Student: The target is a bacterial hydrogenase maturation protease: MAENWQASLSKGLADLERLVVLGTGNALKADDAAGLLVVSLLDHHLTRRQKSKVKVLRAYEIIDAILKKIKNLKPSHLIIVDAINLGKKPGTIIATKIEPEKKRRKKAGGEFYSFLDKLSTETACQIYFLGIQPETLDFGHPITSSVKEAAKKIADFISRLASGKVN

The starting minibinder is: MDELDDKLIKDQALDEIKDFIFEFKKARKSPGKKISKEEVRGIFKDELDFFAENSGNPNMKKYFPELLKILDKELKKVDKE

The predicted pose of the binder on its target:
């Protein structure tokens, strides 16, 4: 049985032509690096053929530079991966489609949602958020085993999507 | 693995090292955050060990000593800033 986030991505990416996976986080804050780990695993696992279809990006603080890179890649789909407190068991994964601001009806504040609104306005790509429940965000602590396993699941699944083997 | 694939492995790992160096520089400018070069190296080594166990590419492990050396060199440059 596919997990709920896997089923959501399989359906949403059924017409995938070019995927960008954006990993975010702080490499030195334990599970806050979850998104960075996912894109590292993908980058090491994707074959040369798959890299024509799936591109990875890493984000720090330079929002406009990342937006430009995404626009230049002209993706059909974008997945943003980040750690998020869901109040769930560590390593829990959620997938949610990011709707344009007009469809959300409620304005969300902050630089992250401003970035999403710019992407929605300036690109035609469908945007998904993959959230991973952290165990710890302690500065100076390595990524925990539960989050490492979640990152591996995500990277393996996206790699299979790129090969066309996911149903 | 051929020469092109070796270059790709090294380039990917260099991008990963940039994440660590960026955050190390940022932490040094933040009065409440204290992390040593040894701790940064330890976190990166732990990640490399995880890649060794979970990579579909058996050649990655042979580059780990070189990658750690590169990280150490970049961390030392930050101290001279």
């Amino acid at each position: 049985m596919a997990e709920n986030w896997q089923a959501s991505l399989s359906k949403g990416l059924a017409d995938l032509e070019r995927l960008v996976v954006l990993g975010t986080g702080n490499a030195l804050k334990a599970d806050d690096a979850a998104g960075l780990l996912v894109v590292s695993l993908l980058d090491h696992h994707l074959t040369r053929r798959q890299k024509s279809k799936v591109k990875v990006l890493r984000a720090y603080e330079i929002i406009d530079a990342i937006l430009k890179k995404i626009k230049n890649l002209k993706p059909s789909h974008l997945i943003i991966v980040d750690a998020i407190n869901l109040g769930k068991k560590p390593g829990t994964i959620i997938a949610t489609k990011i709707e344009p601001e007009k469809k959300r009806r409620k304005k969300a504040g902050g630089e992250f949602y401003s970035f999403l609104d710019k992407l929605s306005t300036e690109t035609a790509c469908q945007i998904y958020f993959l959230g991973i429940q952290p165990e710890t965000l302690d500065f100076g602590h390595p990524i925990t085993s539960s989050v490492k396993e979640a990152a591996k699941k995500i990277a393996d699944f996206i790699s299979r999507l790129a090969s066309g083997k996911v149903n | 693995m051929d020469e092109l694939d070796d270059k790709l492995i090294k380039d990917q790992a260099l991008d990963e090292i940039k994440d660590f160096i960026f955050e190390f520089k940022k932490a040094r400018k933040s009065p409440g955050k204290k992390i040593s070069k040894e701790e940064v190296r330890g976190i990166f080594k732990d990640e490399l060990d995880f890649f060794a166990e979970n990579s579909g590419n058996p050649n990655m492990k042979k580059y780990f000593p070189e990658l750690l050396k590169i990280l150490d060199k970049e961390l030392k440059k930050v101290d001279k800033e």

Tutor: All structures and outcomes here are computed, not measured, so real binding may differ.

Student: The first round is I9F+E16A+F20A+F51L. Binder Ile9 has no steady contact, Glu16 hydrogen-bonds to target Ser40 and His44, Phe20 rests on target Ala27 and Leu28, and Phe51 on target Leu37, Ser40, Leu41 and His44.

Tutor: It ranks far lower, with no reliable placement on the target. Removing two rings and a polar anchor probably costs too much, though their shares are unknown. The starting design remains our template, the best so far.

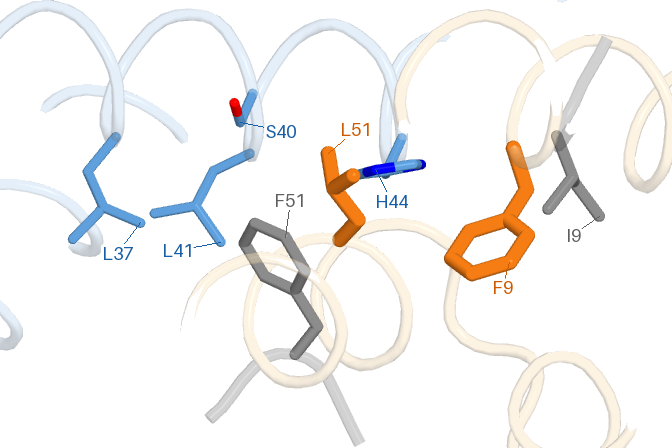
F51L and I9F overlaid on the template's pose near target Leu37, Ser40, Leu41 and His44, with old side chains gray, new ones orange and target residues blue. Dashes in these pictures mark polar contacts in a single prediction; the description keeps to bonds found in a majority of the models.

Student: What about D19L+F20Y? Besides Phe20, this replaces binder Asp19, which touches target Leu36, salt-bridges to target Arg58 and hydrogen-bonds to target Tyr60.

Tutor: The predicted effect is negative. Binder Tyr20 keeps the old ring's contacts. Leu19 lies against the same three target residues as the aspartate but cannot make its polar bonds, which is the likelier cost.

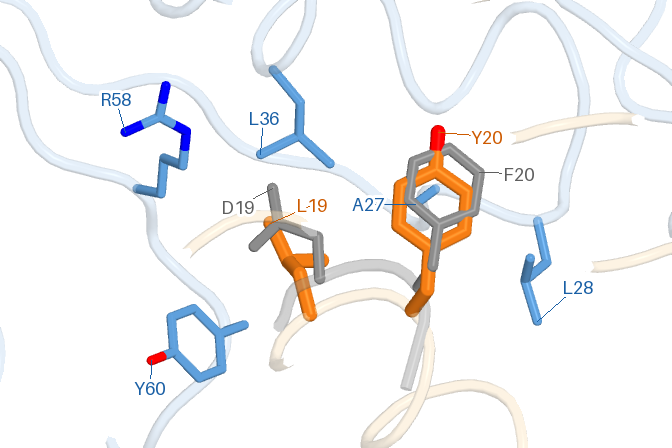
D19L and F20Y with target Ala27, Leu28, Leu36, Arg58 and Tyr60.

Student: Next is F20Y+V40A+E47K+F50L. In the binder's second helix, Val40 meets target Leu28, Glu47 grazes target Leu37, and Phe50 covers target Leu37, Leu41 and Lys148.

Tutor: This comes out far behind in the prediction, and the complex is uncertain. Shrinking two hydrophobic side chains may leave gaps, but the charge reversal or added hydroxyl could also matter.

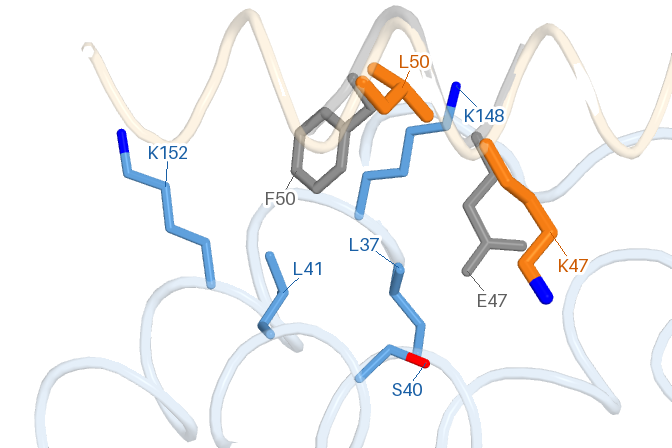
F50L and E47K overlaid on the template's pose near target Leu37, Leu41 and Lys148.

Student: And K34G+F50Y? Along with Phe50, it changes Lys34, a binder loop residue that only brushes target Phe139.

Tutor: It ranks far lower, without a dependable pose. A hydroxyl may sit poorly beside the target's leucines, or glycine may loosen the loop.

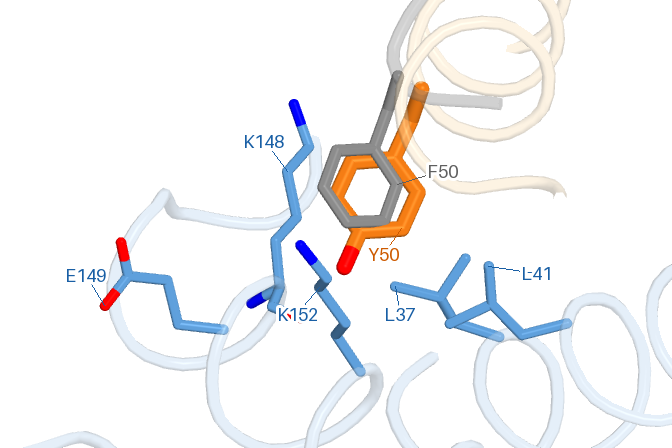
F50Y overlaid on the template's pose near target Leu37, Leu41 and Lys148.

Student: How does K26E+F50M fare? It replaces the same ring and binder Lys26, which has no steady partner.

Tutor: The predicted effect is strongly negative, with no convincing complex. Methionine is hydrophobic but flexible, and may not match a flat ring's packing. The charge reversal could contribute too.

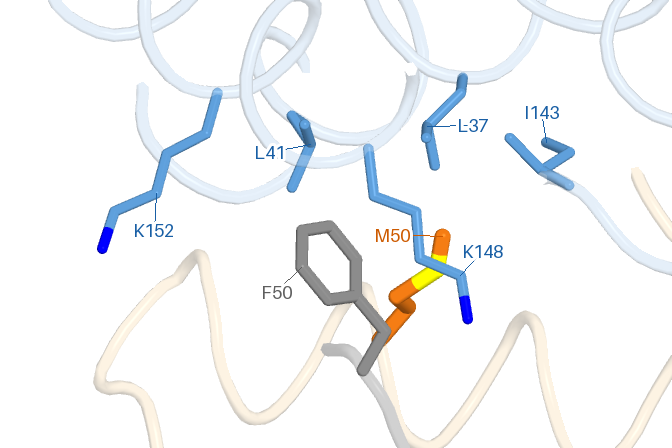
F50M overlaid on the template's pose near target Leu37, Leu41 and Lys148.

Student: Then I35S+F51Y. Binder Ile35 reaches from the loop to target Leu28 and Phe139, while Phe51 lies along the target helix carrying Leu37 and Leu41.

Tutor: It comes out far behind, and the prediction cannot place it reliably. Both mutations bring hydroxyls to largely nonpolar contacts, so either could be responsible.

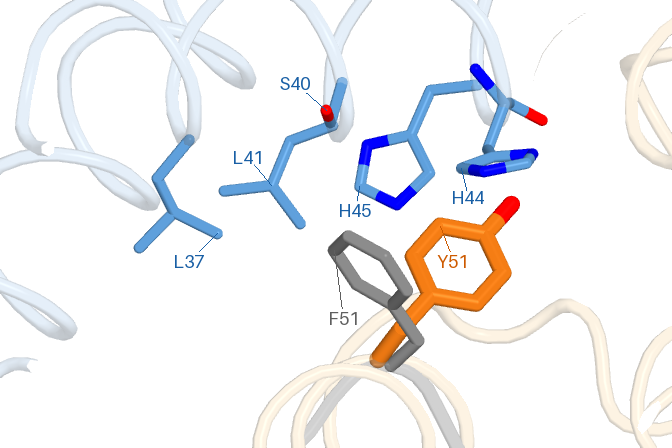
F51Y overlaid on the template's pose near target Leu37, Ser40, Leu41 and His44.

Student: What of D19E+E23D? Binder Asp19 bonds with target Arg58 and Tyr60, and binder Glu23 hydrogen-bonds to target Asn26 and touches target Leu28.

Tutor: The pair ranks far lower. Glu19 keeps the salt bridge and reaches target Ala27, but loses the hydrogen bonds to Tyr60. Asp23 bonds to the target's Ala27 backbone instead of Asn26. The charges are unchanged, so side-chain length seems to matter.

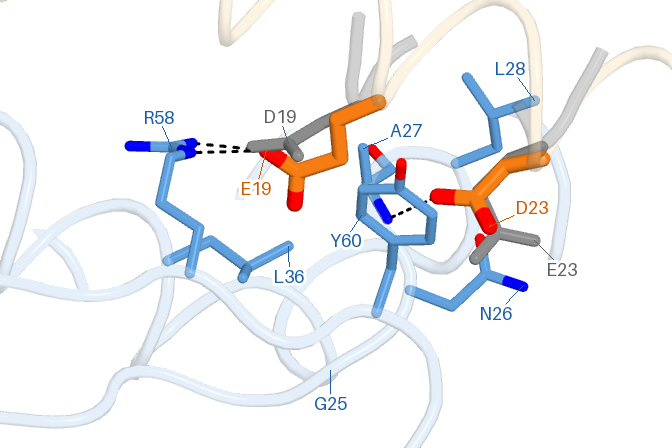
D19E and E23D with target Asn26, Ala27, Leu28, Arg58 and Tyr60.

Student: Now D5P+E47F. Binder Asp5 salt-bridges to target Arg48, and Glu47 only skims target Leu37.

Tutor: It ranks about level, so the template stays. Pro5 has no steady contact, while Phe47 settles against target Leu37. A loss and a gain may cancel, or neither may matter much.

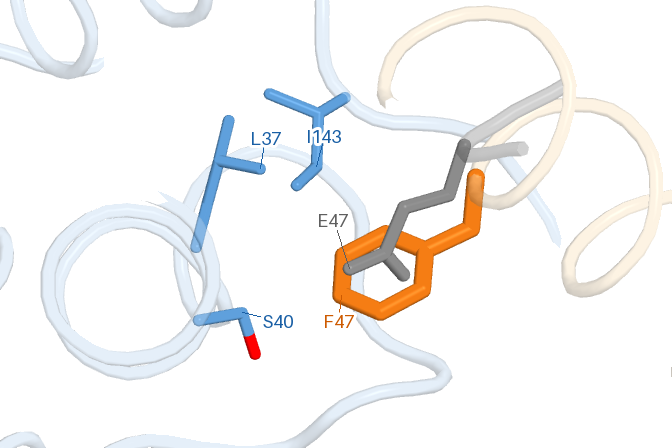
E47F with target Leu37, Ser40 and Ile143.

Student: And I43N+M60S? Binder Ile43 lies on target Gly140 and His141, and Met60, in the binder's third helix, on target His44.

Tutor: The predicted effect is strongly negative, leaving the pose unresolved. Polar replacements probably give up hydrophobic packing, against the target or within the binder's own fold.

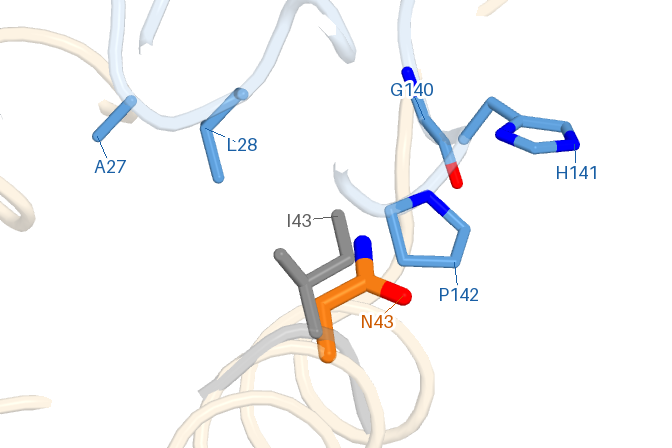
I43N overlaid on the template's pose near target Gly140, His141 and Pro142.

Student: What happens with E16Y+F50M? Binder Glu16 bonds to target Ser40 and His44, and Phe50 covers target Leu37 and Leu41.

Tutor: It ranks far lower, with no trustworthy arrangement. F50M has now fared poorly with different companions, which casts suspicion on it, although a bulky tyrosine could also disrupt the glutamate's bonds.

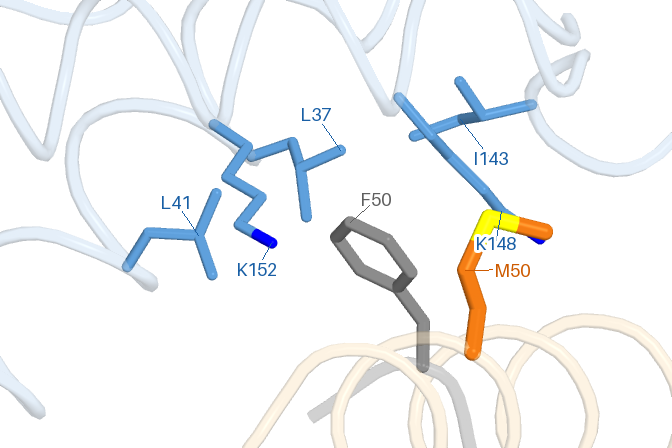
F50M overlaid on the template's pose near target Leu37, Leu41 and Ile143.

Student: Next, D19E+N54G. Alongside Asp19, this changes binder Asn54, which hydrogen-bonds to target Lys152 and, through its backbone, to target His45.

Tutor: It comes out far behind in the prediction, with no clear pose. The longer acid may again fit poorly, while glycine removes a bonding side chain and tends to destabilize helices.

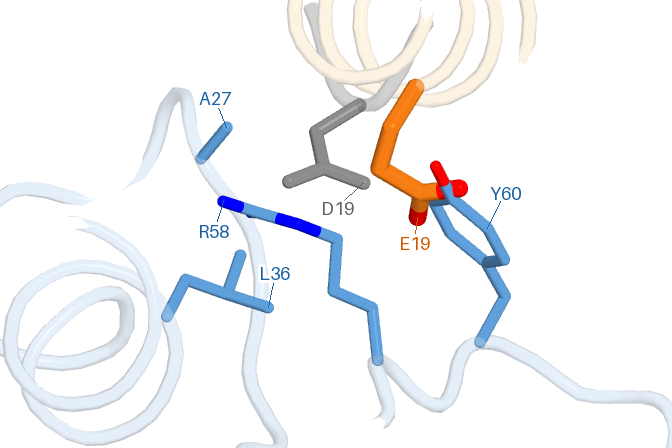
D19E overlaid on the template's pose near target Leu36, Arg58 and Tyr60.

Student: How about D5E+D15A+E39R+S55F? Binder Asp5 pairs with target Arg48, Asp15 grazes target Arg58 and Tyr60, Glu39 has no steady contact, and Ser55 brushes target His45.

Tutor: This ranks higher and becomes the template. Binder Phe55 spreads over target Leu41, His44 and His45, and Arg39 hydrogen-bonds to the target's Gly140 backbone. Glu5 loses the salt bridge, and Ala15 only skims target Arg58. The added packing and hydrogen bond plausibly explain the gain, but no mutation is tested alone.

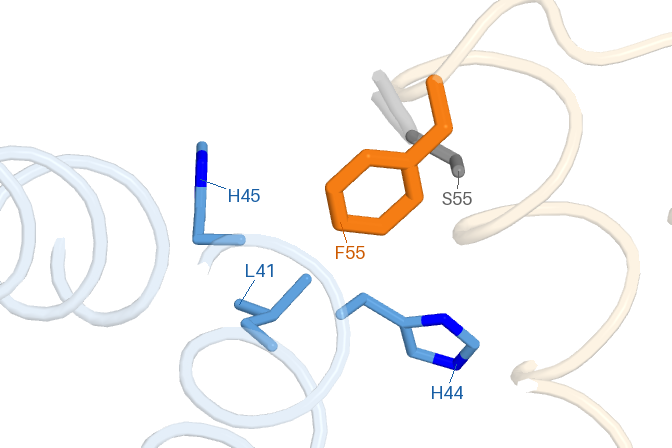
S55F with target Leu41, His44 and His45.

Student: On that template, what does L8K+E23S do? Binder Leu8 hardly reaches target Lys51, and Glu23 contacts target Asn26 and Leu28.

Tutor: The predicted effect is positive, and both are carried forward. Lys8 lies against target His44 and hydrogen-bonds to the target backbone there and at Leu46. Ser23 keeps the glutamate's partners and adds a bond to the target's Ala27 backbone. Binder Lys26 now meets target Tyr60, while a few contacts fade, including binder Phe51 with target His44. The new backbone bonds may help, as may a closer fit around the smaller serine.

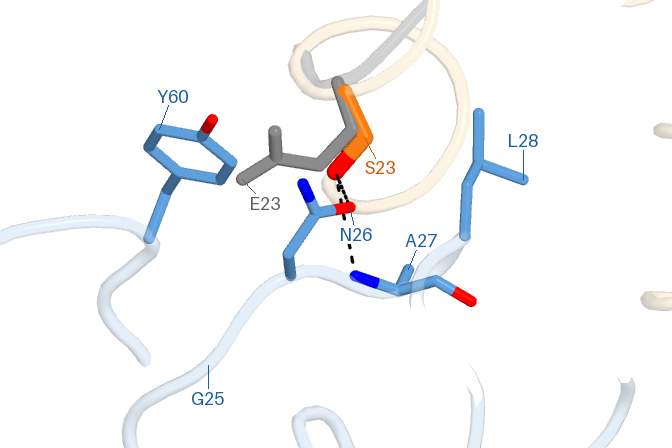
E23S with target Asn26, Ala27, Leu28 and Tyr60.

Student: Then S23A+E47R. Binder Ser23 hydrogen-bonds to target Asn26 and Ala27, and Glu47 now rests on target Leu37.

Tutor: It comes out ahead in the prediction and is the new template. Ala23 gives up those bonds and nestles against target Leu28 and Tyr60. Arg47 only grazes target Ala27, Ala33, Leu37 and Ile143. Meanwhile target Arg58 gains packing from binder Ala15 and a salt bridge with binder Glu16. Small, helix-favoring alanine may seat the first helix better, though arginine could share the credit.

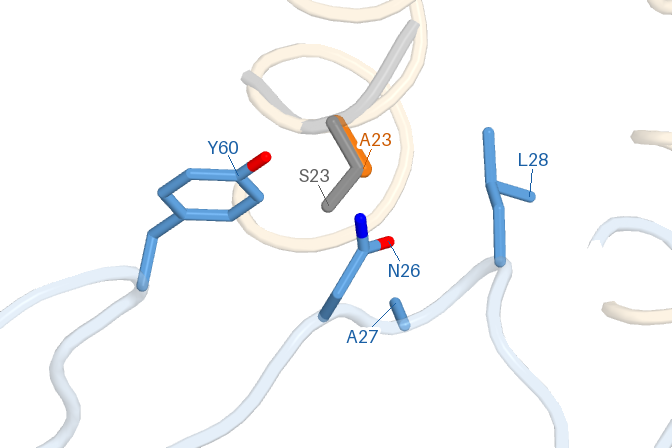
S23A with target Asn26, Ala27, Leu28 and Tyr60.

Student: What about E16N+K26F+I43Q+F50V? Binder Glu16 now bonds with target Ser40 and Arg58, and Lys26 touches target Tyr60 and pairs with target Glu61. Ile43 meets target Gly140 and Pro142, and Phe50 still covers the target's leucines.

Tutor: It ranks far lower and cannot be placed with confidence. Removing two salt bridges while altering two hydrophobic contacts is probably too much.

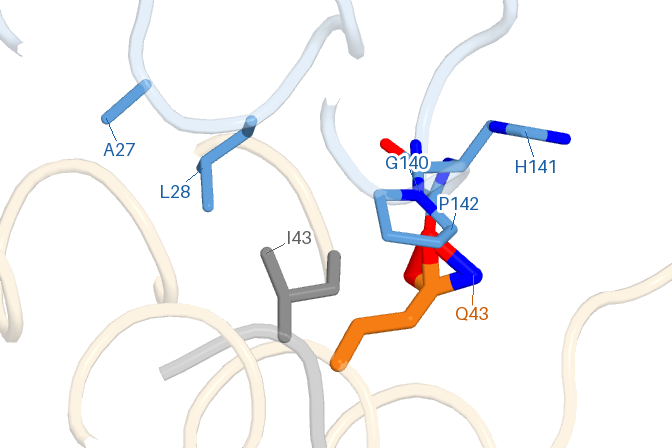
I43Q with target Gly140, His141 and Pro142.

Student: And F20Y+F50E? Binder Phe20 sits on target Ala27 and Leu28, and Phe50 on target Leu37, Leu41 and Lys148.

Tutor: The predicted effect is strongly negative. Tyr20 keeps its contacts. Glu50 salt-bridges to target Lys148 but leaves both leucines. Binder Asp19 regains a hydrogen bond to target Tyr60, yet binder Glu16 and Lys26 lose their salt bridges. An ion pair apparently cannot replace the ring's packing, though tyrosine may also cost something.

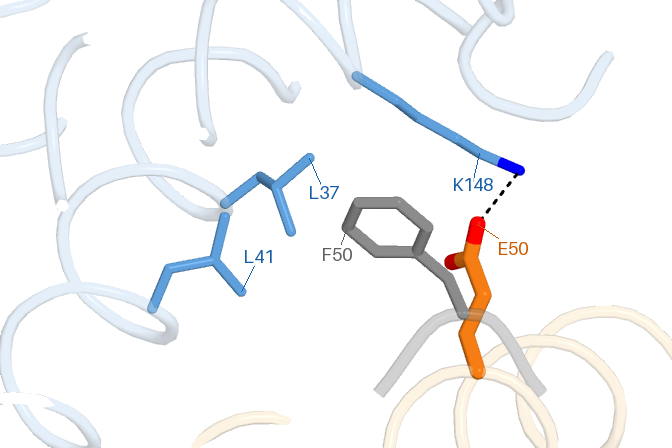
F50E with target Leu37, Leu41 and Lys148.

Student: Which design is best overall?

Tutor: The one carrying D5E+L8K+D15A+E23A+E39R+E47R+S55F, which ranks far higher than the start and has a confidently predicted interface. Its sequence is: MDELEDKKIKDQALAEIKDFIFAFKKARKSPGKKISKERVRGIFKDRLDFFAENFGNPNMKKYFPELLKILDKELKKVDKE

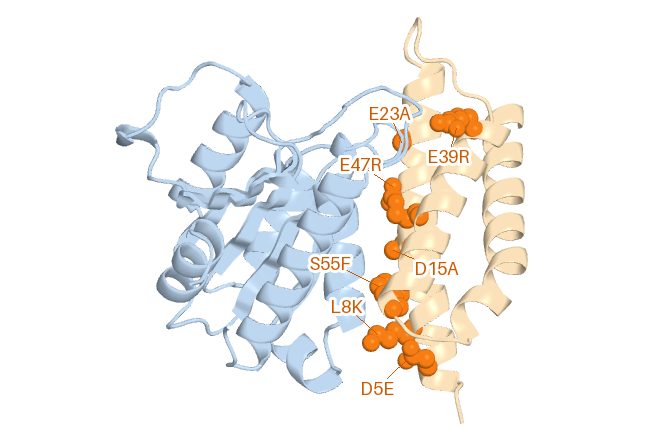
The whole final complex, with the target pale blue, the binder pale orange and side chains that differ from the start as orange spheres.

Student: So what does this target want from a binder?

Tutor: The predictions favor hydrophobic cover on two patches. Binder Phe50, Phe51 and Phe55 cover the target surface around Leu37 and Leu41. Binder Phe20, Ile35, Val40 and Ile43 cover target Leu28 and the loop from Phe139 to Pro142, with a small residue at binder position 23.

Around these, they favor binder Glu16 and the short Asp19 facing target Arg58, Lys26 facing target Glu61, Asp46 facing target Lys148, and Asn54 facing target Lys152. Binder Lys8 and Arg39 add bonds to the target backbone, while binder positions 5 and 47 seem more tolerant.

They argue against shrinking the hydrophobic anchors, making them polar or lengthening Asp19, and every design replacing Phe50 ranks far lower. Since mutations always come in groups, these preferences remain inferences.